Engineer: A proline sits between a valine and a leucine in a loop of our target, the chemotaxis protein CheW from Alphaproteobacteria.

The target sequence is: MVTFFVADQIFGLSAYKVRDVLRAQPLTRVPLAAAEIAGAINLRGHIVTAIDVRARLGAPAAPADASHMCVVVERSGEQFCLVVDAVGDVITVDSVDIEPTPSFLPTAWAQVSGGIYRMQERLLLLLDVEQLLSY

The starting minibinder is: SALEYLLERLDEAEKLVAEGKLKAYFFRGEYPPGYPRNPPYIEQTPESVEYMLNEIRELKEQLKKQLQ

A model of the two together, with the target as the first chain:
């Protein structure tokens, strides 16, 4: 599992889905695109759609001078750049330790959840890339 | 695909800018994604409109080439 932070919550993605982890990238804004579309990024000559994960989850915008990272994922043969606040440790999660998504989570988070994993001090929310990138 | 979605948005934006219905702004930004969500608008002049139209057209061509 590749872990990352958005709005003080820790999330996880299957490492198999992650193609790269990058520092903040320059982007080109796309007029009229949905709010969760941060823009377009040119990665080594290929245009990749950037997703504002804060916006996708309904969290407040990051401060203007905040740092961020890009987690490059693949969905159905297409690459996306997930814009997140920070990247955490890579951890091993056994599927038998994954619990169902609690009913008390916000609907926007529950809709993209692949379950939870109990850490000593907090819950790790597993994100489903297919649901996260659904239109 | 997401790239096709972006191309459709750019097609609509080009029409609206050309018709004076969409304000010009800095198209290529150094802003962190998601901040600010409202783009910084610029003075609406024939020059700023032409700048934005050229930037839209350039990105559309890059997307079309990639989608081939």
């Amino acid at each position: 599992m590749v872990t990352f932070f958005v709005a003080d919550q820790i999330f996880g993605l299957s490492a198999y889905k992650v193609r790269d982890v990058l520092r903040a990238q320059p982007l080109t804004r796309v007029p009229l695109a949905a709010a969760e579309i941060a823009g377009a990024i040119n990665l080594r000559g290929h245009i990749v759609t950037a997703i504002d994960v804060r916006a996708r989850l309904g969290a407040p915008a990051a401060p203007a001078d905040a740092s961020h990272m890009c987690v490059v994922v693949e969905r159905s043969g297409e690459q996306f750049c997930l814009v997140v606040d920070a990247v955490g440790d890579v951890i091993t999660v056994d599927s038998v330790d994954i619990e169902p998504t609690p009913s008390f989570l916000p609907t926007a988070w529950a809709q993209v959840s692949g379950g939870i994993y109990r850490m000593q001090e907090r819950l790790l929310l597993l994100l489903d890339v297919e649901q996260l990138l659904s239109y | 695909s997401a790239l096709e979605y972006l191309l459709e948005r750019l097609d609509e934006a080009e029409k609206l800018v050309a018709e004076g219905k969409l304000k010009a702004y800095f198209f290529r930004g150094e802003y962190p994604p998601g901040y600010p969500r409202n783009p910084p608008y610029i003075e609406q002049t024939p020059e700023s409109v032409e700048y934005m139209l050229n930037e839209i057209r350039e990105l559309k061509e890059q997307l079309k080439k990639q989608l081939q």

How do they meet?

Analyst: That proline is the target's Pro31. The binder's first helix lies against the target's Val30 to Ala33, a long binder loop runs beside Arg29, and the second helix reaches the strand carrying His46 and Ile47. All structures and outcomes here are computed, with each mutation's effect inferred from a modelled interface rather than measured. Each candidate mutates the reference, the best binder so far, and is compared with it.

Engineer: What does arginine 37 to methionine do, in the binder's loop?

Analyst: It ranks about the same, so the reference stays. Arg37 hydrogen-bonds to the backbone of the target's Ala59 and rests on Ala61. Methionine keeps no lasting contact, which suggests those interactions contribute little.

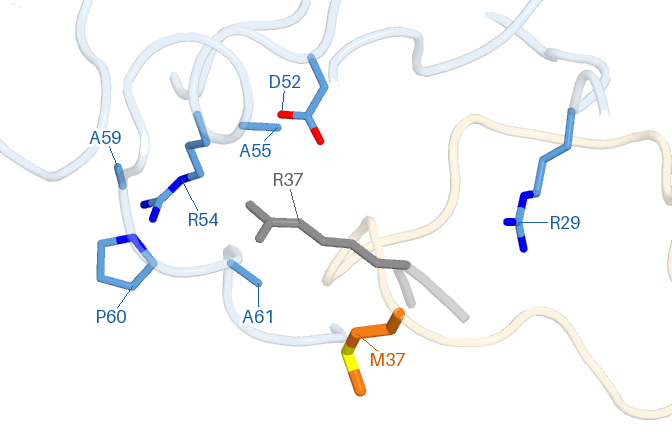
Arginine 37 to methionine, with the old side chain gray, the new one orange, and target residues, including Ala59 and Ala61, blue. Here and below, any dashes link polar atoms that lie close in one sampled model; only those that persist from model to model count as bonds in the text.

Engineer: And leucine 63 to lysine, in the second helix?

Analyst: That comes out far behind in the prediction. Leu63 lies against the target's Ile47, whereas the lysine candidate cannot be placed reliably. A charge is probably poorly tolerated against this hydrophobic side chain.

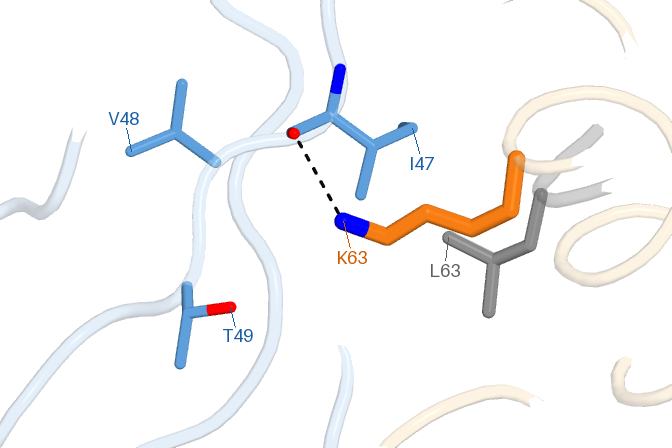
Leucine 63 to lysine, near the target's Ile47, Val48 and Thr49.

Engineer: How about glutamine 66 to lysine, further along that helix?

Analyst: It ranks worse. Gln66 contacts the target's His46 and Ile47 and hydrogen-bonds to the Ile47 backbone. Lysine bonds only to His46, and the binder's Arg37 also loses its bond. The glutamine amide seems better suited to this strand.

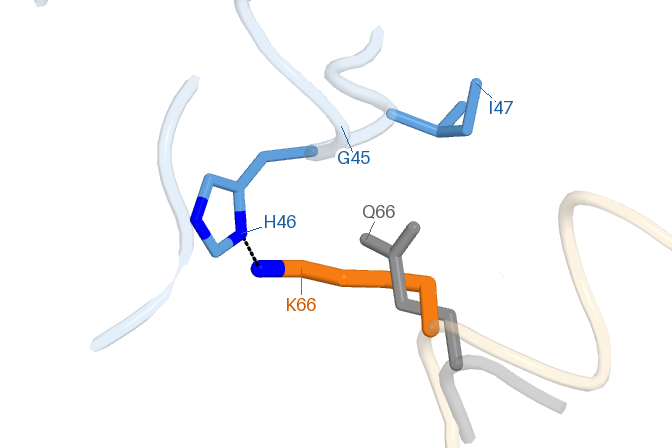
Glutamine 66 to lysine, beside the target's Gly45, His46 and Ile47.

Engineer: What about tyrosine 35 to proline, in the loop, with glutamine 66 to arginine?

Analyst: The pair comes out behind. Position 35 moves from the target's Ala64 to Asp52, while Arg66 leans on His46 without reaching Ile47. The binder's Arg37 again loses its bond. This echoes the lysine result, but either mutation could be responsible.

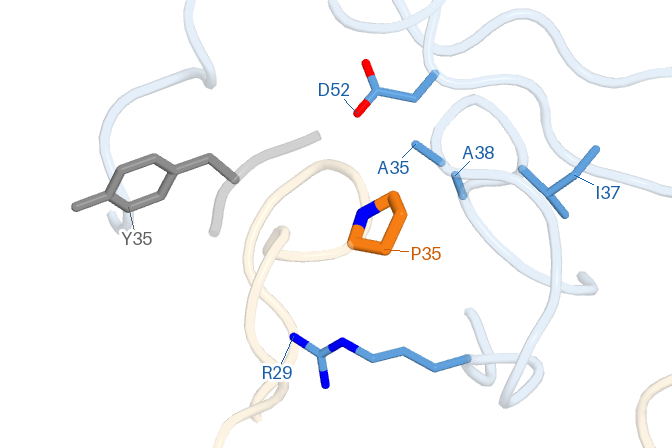
Tyrosine 35 to proline, with the old binder laid onto the new pose, near the target's Arg29, Ala38 and Asp52.

Engineer: Does asparagine 38 to glutamine change anything?

Analyst: The ranking is essentially unchanged. Neither amide makes sustained contact with the target from this loop position, so the extra length probably has nothing to reach.

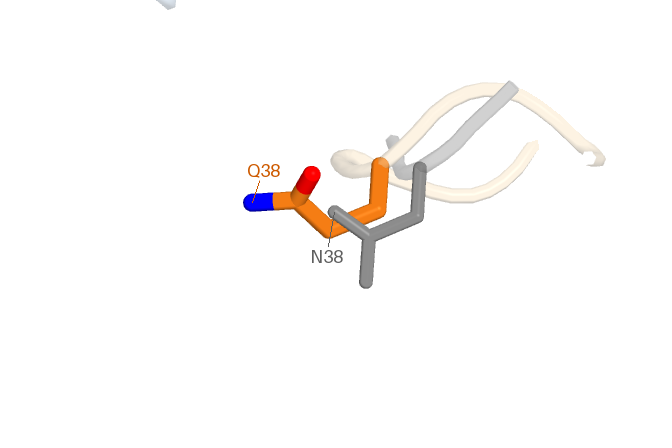
Asparagine 38 to glutamine, with no target residue close enough to draw.

Engineer: And phenylalanine 27 to methionine, also in the loop?

Analyst: It comes out ahead and becomes the reference. Both residues pair their backbone with the target's Arg29 and touch Pro31, but methionine also reaches Thr28. Its flexible chain may follow that surface better than a rigid ring. Elsewhere, the binder's Tyr31 gains a backbone hydrogen bond to the target's His68, and Arg37 leaves the target's Ala61.

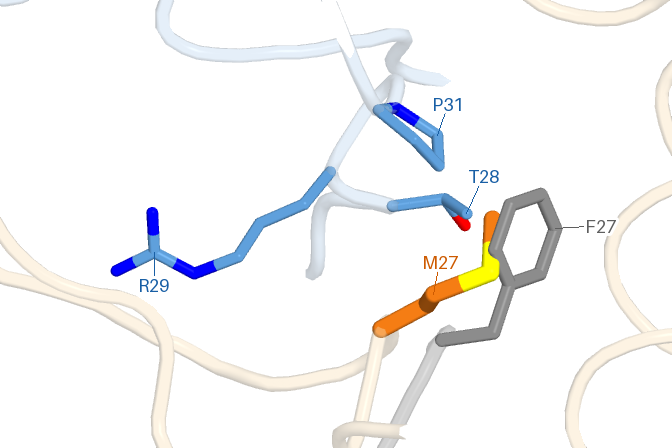
Phenylalanine 27 to methionine, beside the target's Thr28, Arg29 and Pro31.

Engineer: What happens with serine 1 to tyrosine, at the binder's tip?

Analyst: The candidate ranks far worse. Serine only grazes the target's Glu78, while tyrosine settles against it. That added contact does not explain so large a drop.

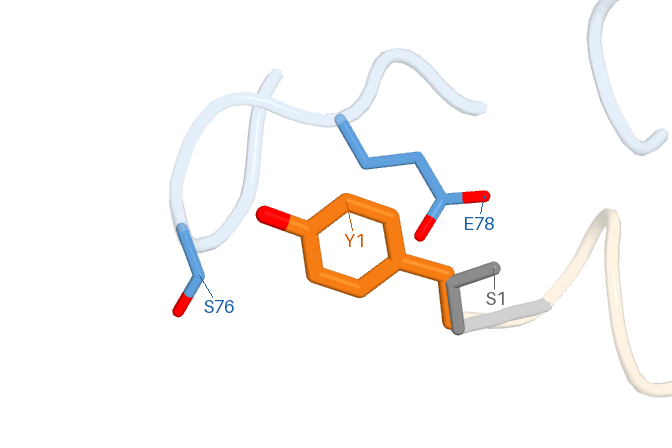
Serine 1 to tyrosine, near the target's Ser76 and Glu78.

Engineer: How do methionine 27 to alanine and leucine 63 to isoleucine fare together?

Analyst: They come out behind. Ala27 keeps the backbone bond to the target's Arg29 but is too short for Thr28 and Pro31, and Ile63 hardly reaches the target's Ile47. The binder's Leu59 moves onto Ile47, while its Leu22 leaves Leu32. Both mutations thin the hydrophobic contact, so either may account for the loss.

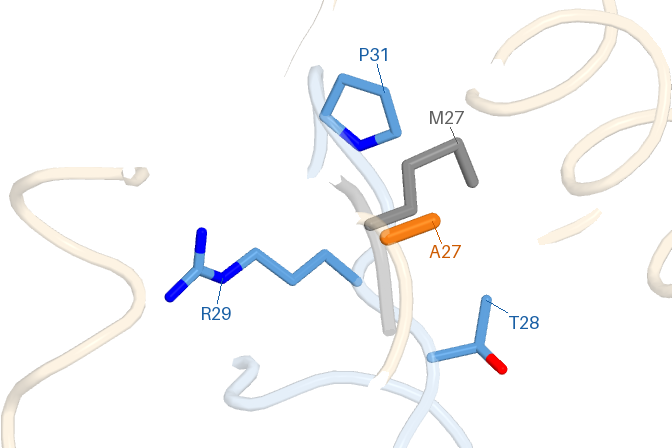
Methionine 27 to alanine, beside the target's Thr28, Arg29 and Pro31.

Engineer: And leucine 3 to proline, in the first helix, with phenylalanine 26 to aspartate, in the loop?

Analyst: That ranks level with the reference, which stays. Pro3 gives up leucine's contact with the target's Ile47 and its backbone bond to Glu78. Position 26 goes from brushing the target's Arg29 to bonding with it through the backbone, and the binder's Leu59 and Gln66 gain contacts with Ile47 and His46, respectively. Gains may offset losses, or both may be minor.

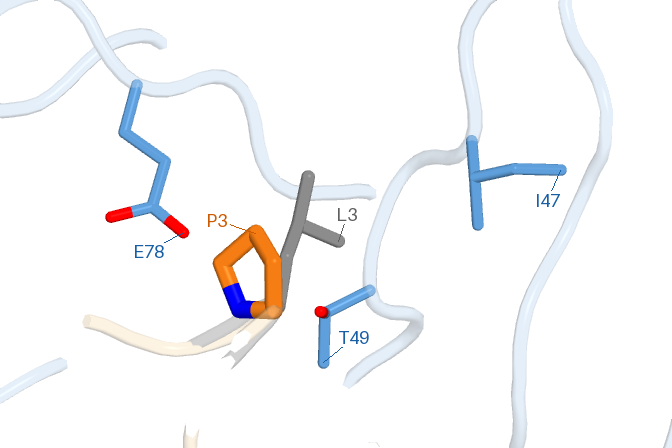
Leucine 3 to proline, near the target's Ile47, Thr49 and Glu78.

Engineer: What about alanine 13 to asparagine, in the first helix?

Analyst: It ranks worse. Ala13 fits against the target's Pro31 and Leu32. Asparagine hydrogen-bonds to the Pro31 backbone but loses Leu32, as do the binder's Arg9 and Glu12, and Met27 comes off Pro31. The larger, polar side chain seems to disturb a close hydrophobic fit.

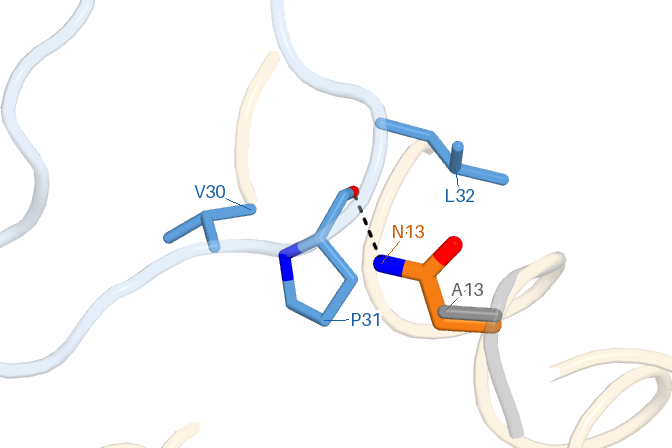
Alanine 13 to asparagine, against the target's Val30, Pro31 and Leu32.

Engineer: Next door, what does glutamate 12 to arginine do?

Analyst: The prediction puts it about even, so the reference stands. Both side chains rest on the target's Leu32, presumably through their hydrocarbon stems, so the sign of the charge seems unimportant. The binder's Tyr31 loses its bond to His68 without evident cost.

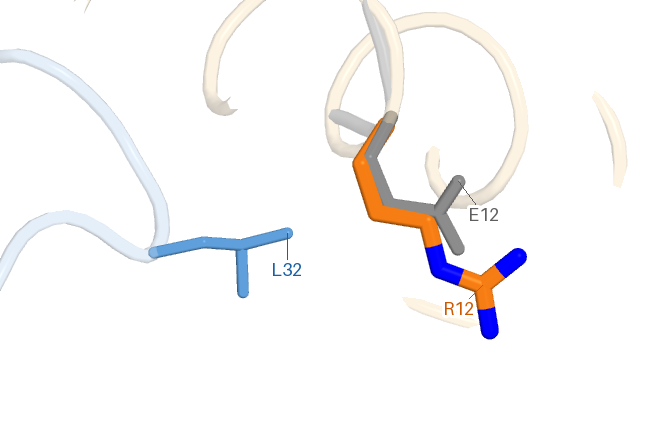
Glutamate 12 to arginine, beside the target's Leu32.

Engineer: And tyrosine 31 to alanine, in the loop, with glutamine 66 to histidine?

Analyst: This candidate comes out behind. Ala31 loses tyrosine's contact with the target's Leu27 and the backbone bond to His68. His66 still lies against the target's His46 and Ile47 but makes no bond to the Ile47 backbone. Every replacement of Gln66 so far loses that bond, which suggests it matters, though this pair cannot isolate it.

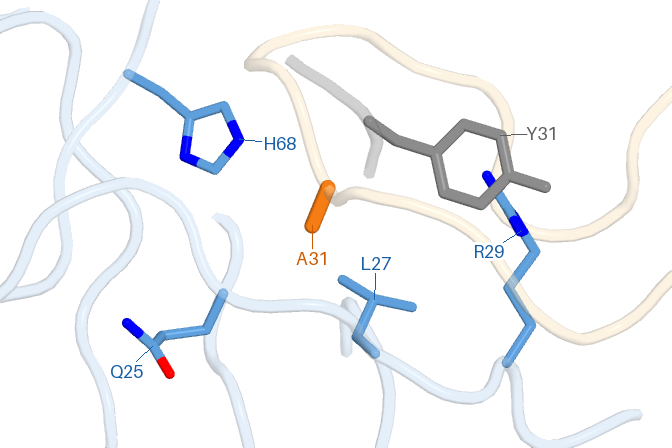
Tyrosine 31 to alanine, near the target's Leu27, Arg29 and His68.

Engineer: How does methionine 52 to phenylalanine do, in the second helix?

Analyst: It ranks better and takes over as the reference, keeping Met27. Both side chains contact the target's Pro31, but a flat aromatic face may suit the proline ring better. The binder's Leu16 also reaches the target's Leu32 as Leu22 leaves it, while the binder's Tyr31 and Leu59 lose contacts with His68 and Ala40.

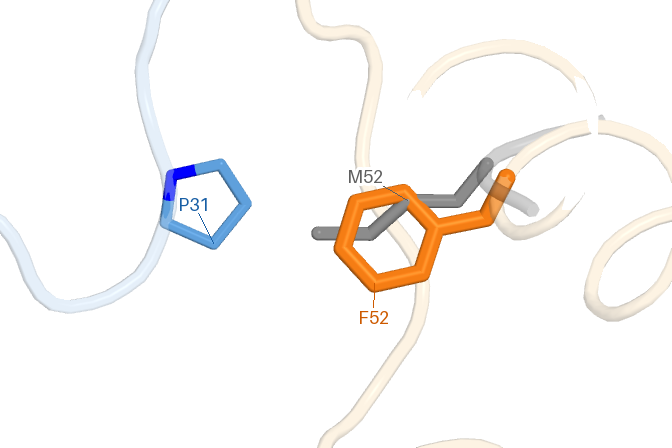
Methionine 52 to phenylalanine, beside the target's Pro31.

Engineer: What about leucine 63 to tyrosine?

Analyst: That comes out behind. Tyrosine still meets the target's Ile47, and the binder's first helix even gains contacts with Ile37 and Pro31, so the contacts offer no clear explanation. Taken with lysine and isoleucine, it suggests that leucine's particular shape matters here.

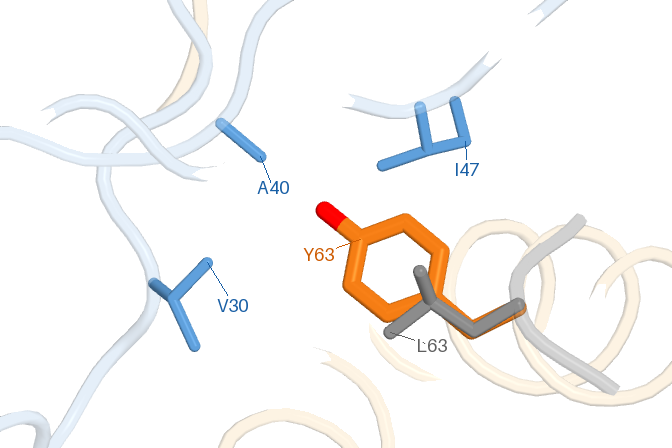
Leucine 63 to tyrosine, near the target's Val30, Ala40 and Ile47.

Engineer: And tyrosine 31 to glutamine?

Analyst: It ranks about the same and is not kept. Glutamine leaves the target's Leu27 and only skims Arg29 and His68, while nearby loop contacts reshuffle. The ring looks dispensable, which casts more suspicion on His66 in the earlier pair without settling it.

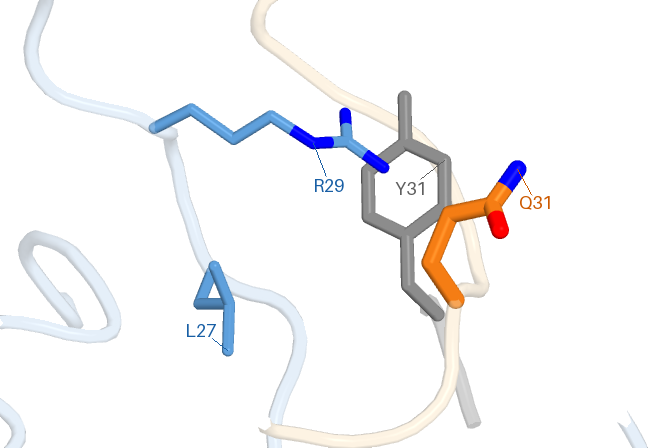
Tyrosine 31 to glutamine, near the target's Leu27 and Arg29.

Engineer: What does leucine 59 to proline do, in the second helix?

Analyst: It comes out far behind. Leucine only lightly touches the target's Thr28, Val30 and Ala40, and proline sits just as loosely by Thr28 and Ile47. The likelier cause is structural: proline lacks the backbone hydrogen a helix needs and may distort the one carrying the binder's Phe52, Leu63 and Gln66.

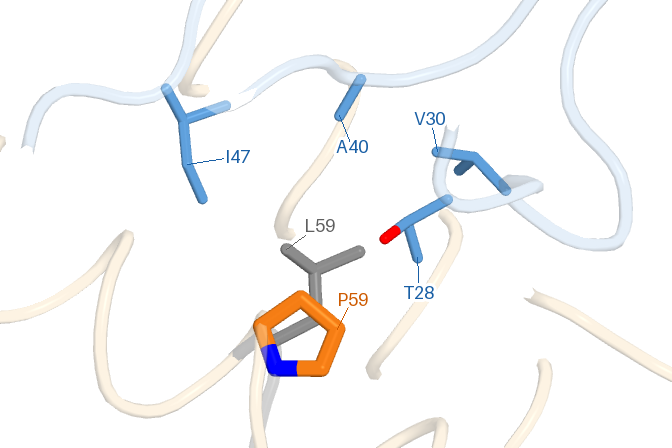
Leucine 59 to proline, near the target's Thr28, Val30, Ala40 and Ile47.

Engineer: How about leucine 10 to lysine, in the first helix, with phenylalanine 52 to arginine?

Analyst: Together they rank far worse. Leu10 and Phe52 cover the target's Val30 and Pro31, and with both replaced the prediction finds no trustworthy arrangement. Charges probably clash with this nonpolar patch, though the two effects cannot be separated.

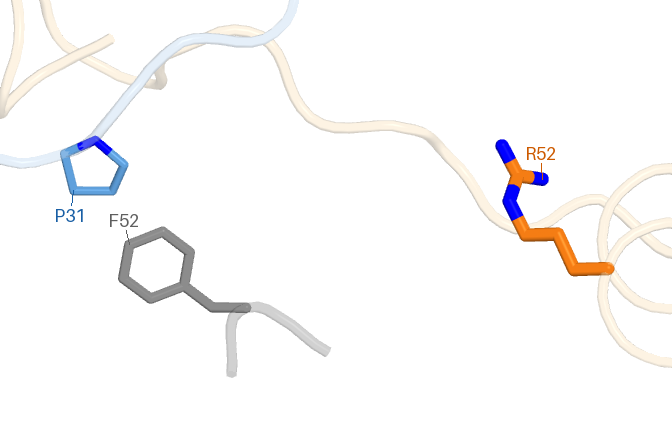
Phenylalanine 52 to arginine, with the candidate laid onto the earlier design's pose, beside the target's Pro31.

Engineer: And leucine 3 to tyrosine?

Analyst: It ranks worse. Tyrosine keeps the backbone bond to the target's Glu78, lies against Glu78 and Ile47, and bonds to the Ile47 backbone. However, the binder's Leu6 comes off the target's Thr49. The proline 3 candidate loses that contact too and stays level, so the cause is unclear.

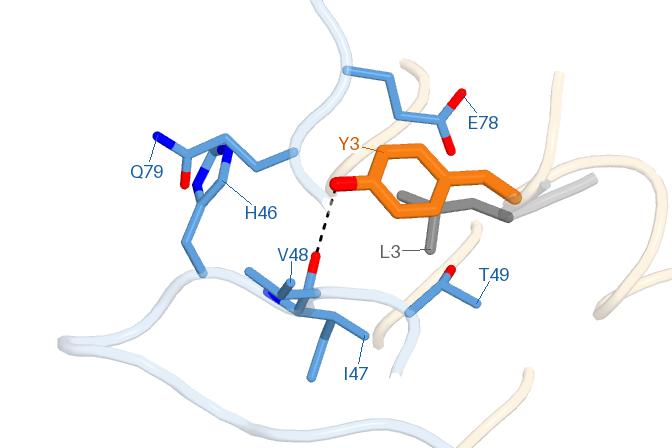
Leucine 3 to tyrosine, near the target's Ile47, Thr49 and Glu78.

Engineer: What about glutamate 12 to tryptophan with proline 32 to isoleucine, in the loop?

Analyst: The pair comes out ahead and becomes the reference. Trp12 has less contact with the target's Leu32 than glutamate does. Where Pro32 merely grazes the target's His68, Ile32 lies along Arg29. The binder's Tyr25 leaves Arg29, but its Arg28 and Glu30 gain backbone bonds to that residue, and Tyr35 bonds to the target's Val30 backbone. Removing proline may let the loop wrap around Arg29, although neither mutation is tested alone.

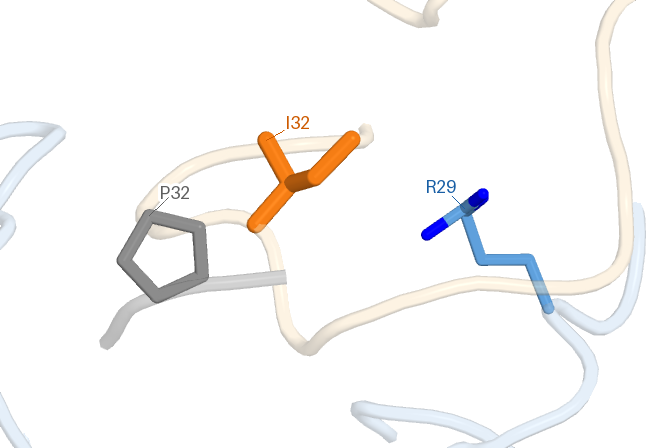
Proline 32 to isoleucine, with the old binder laid onto the new pose, beside the target's Arg29.

Engineer: Which design is best overall?

Analyst: That one, carrying Trp12, Met27, Ile32 and Phe52. It ranks far better than the start, and its interface is predicted with confidence.

Its sequence is: SALEYLLERLDWAEKLVAEGKLKAYFMRGEYIPGYPRNPPYIEQTPESVEYFLNEIRELKEQLKKQLQ

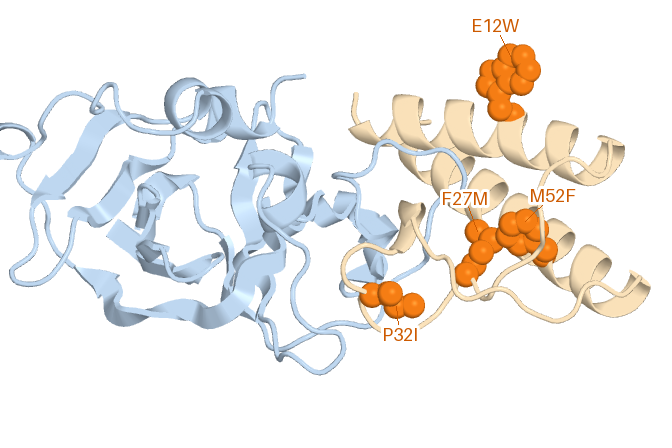
The whole final complex, with the target pale blue, the binder pale orange, and side chains that differ from the start as orange spheres.

Engineer: So what does this target want from a binder?

Analyst: The predictions favor nonpolar cover for the target's Val30, Pro31 and Leu32: leucine at binder position 10, a small alanine at 13, flexible methionine at 27 and aromatic phenylalanine at 52. The target's Arg29 is best met by backbone hydrogen bonds from the binder's loop, with Ile32 alongside. At the target's Ile47, they favor leucine at binder position 63 and glutamine at 66, whose amide reaches the strand's backbone.

Binder positions 12, 31, 37 and 38 tolerate the single mutations tried. The predictions disfavor charges against the hydrophobic patches, proline within the second helix, and tyrosine at positions 1, 3 or 63. An added contact or hydrogen bond is not enough, since several candidates gain one and still rank worse.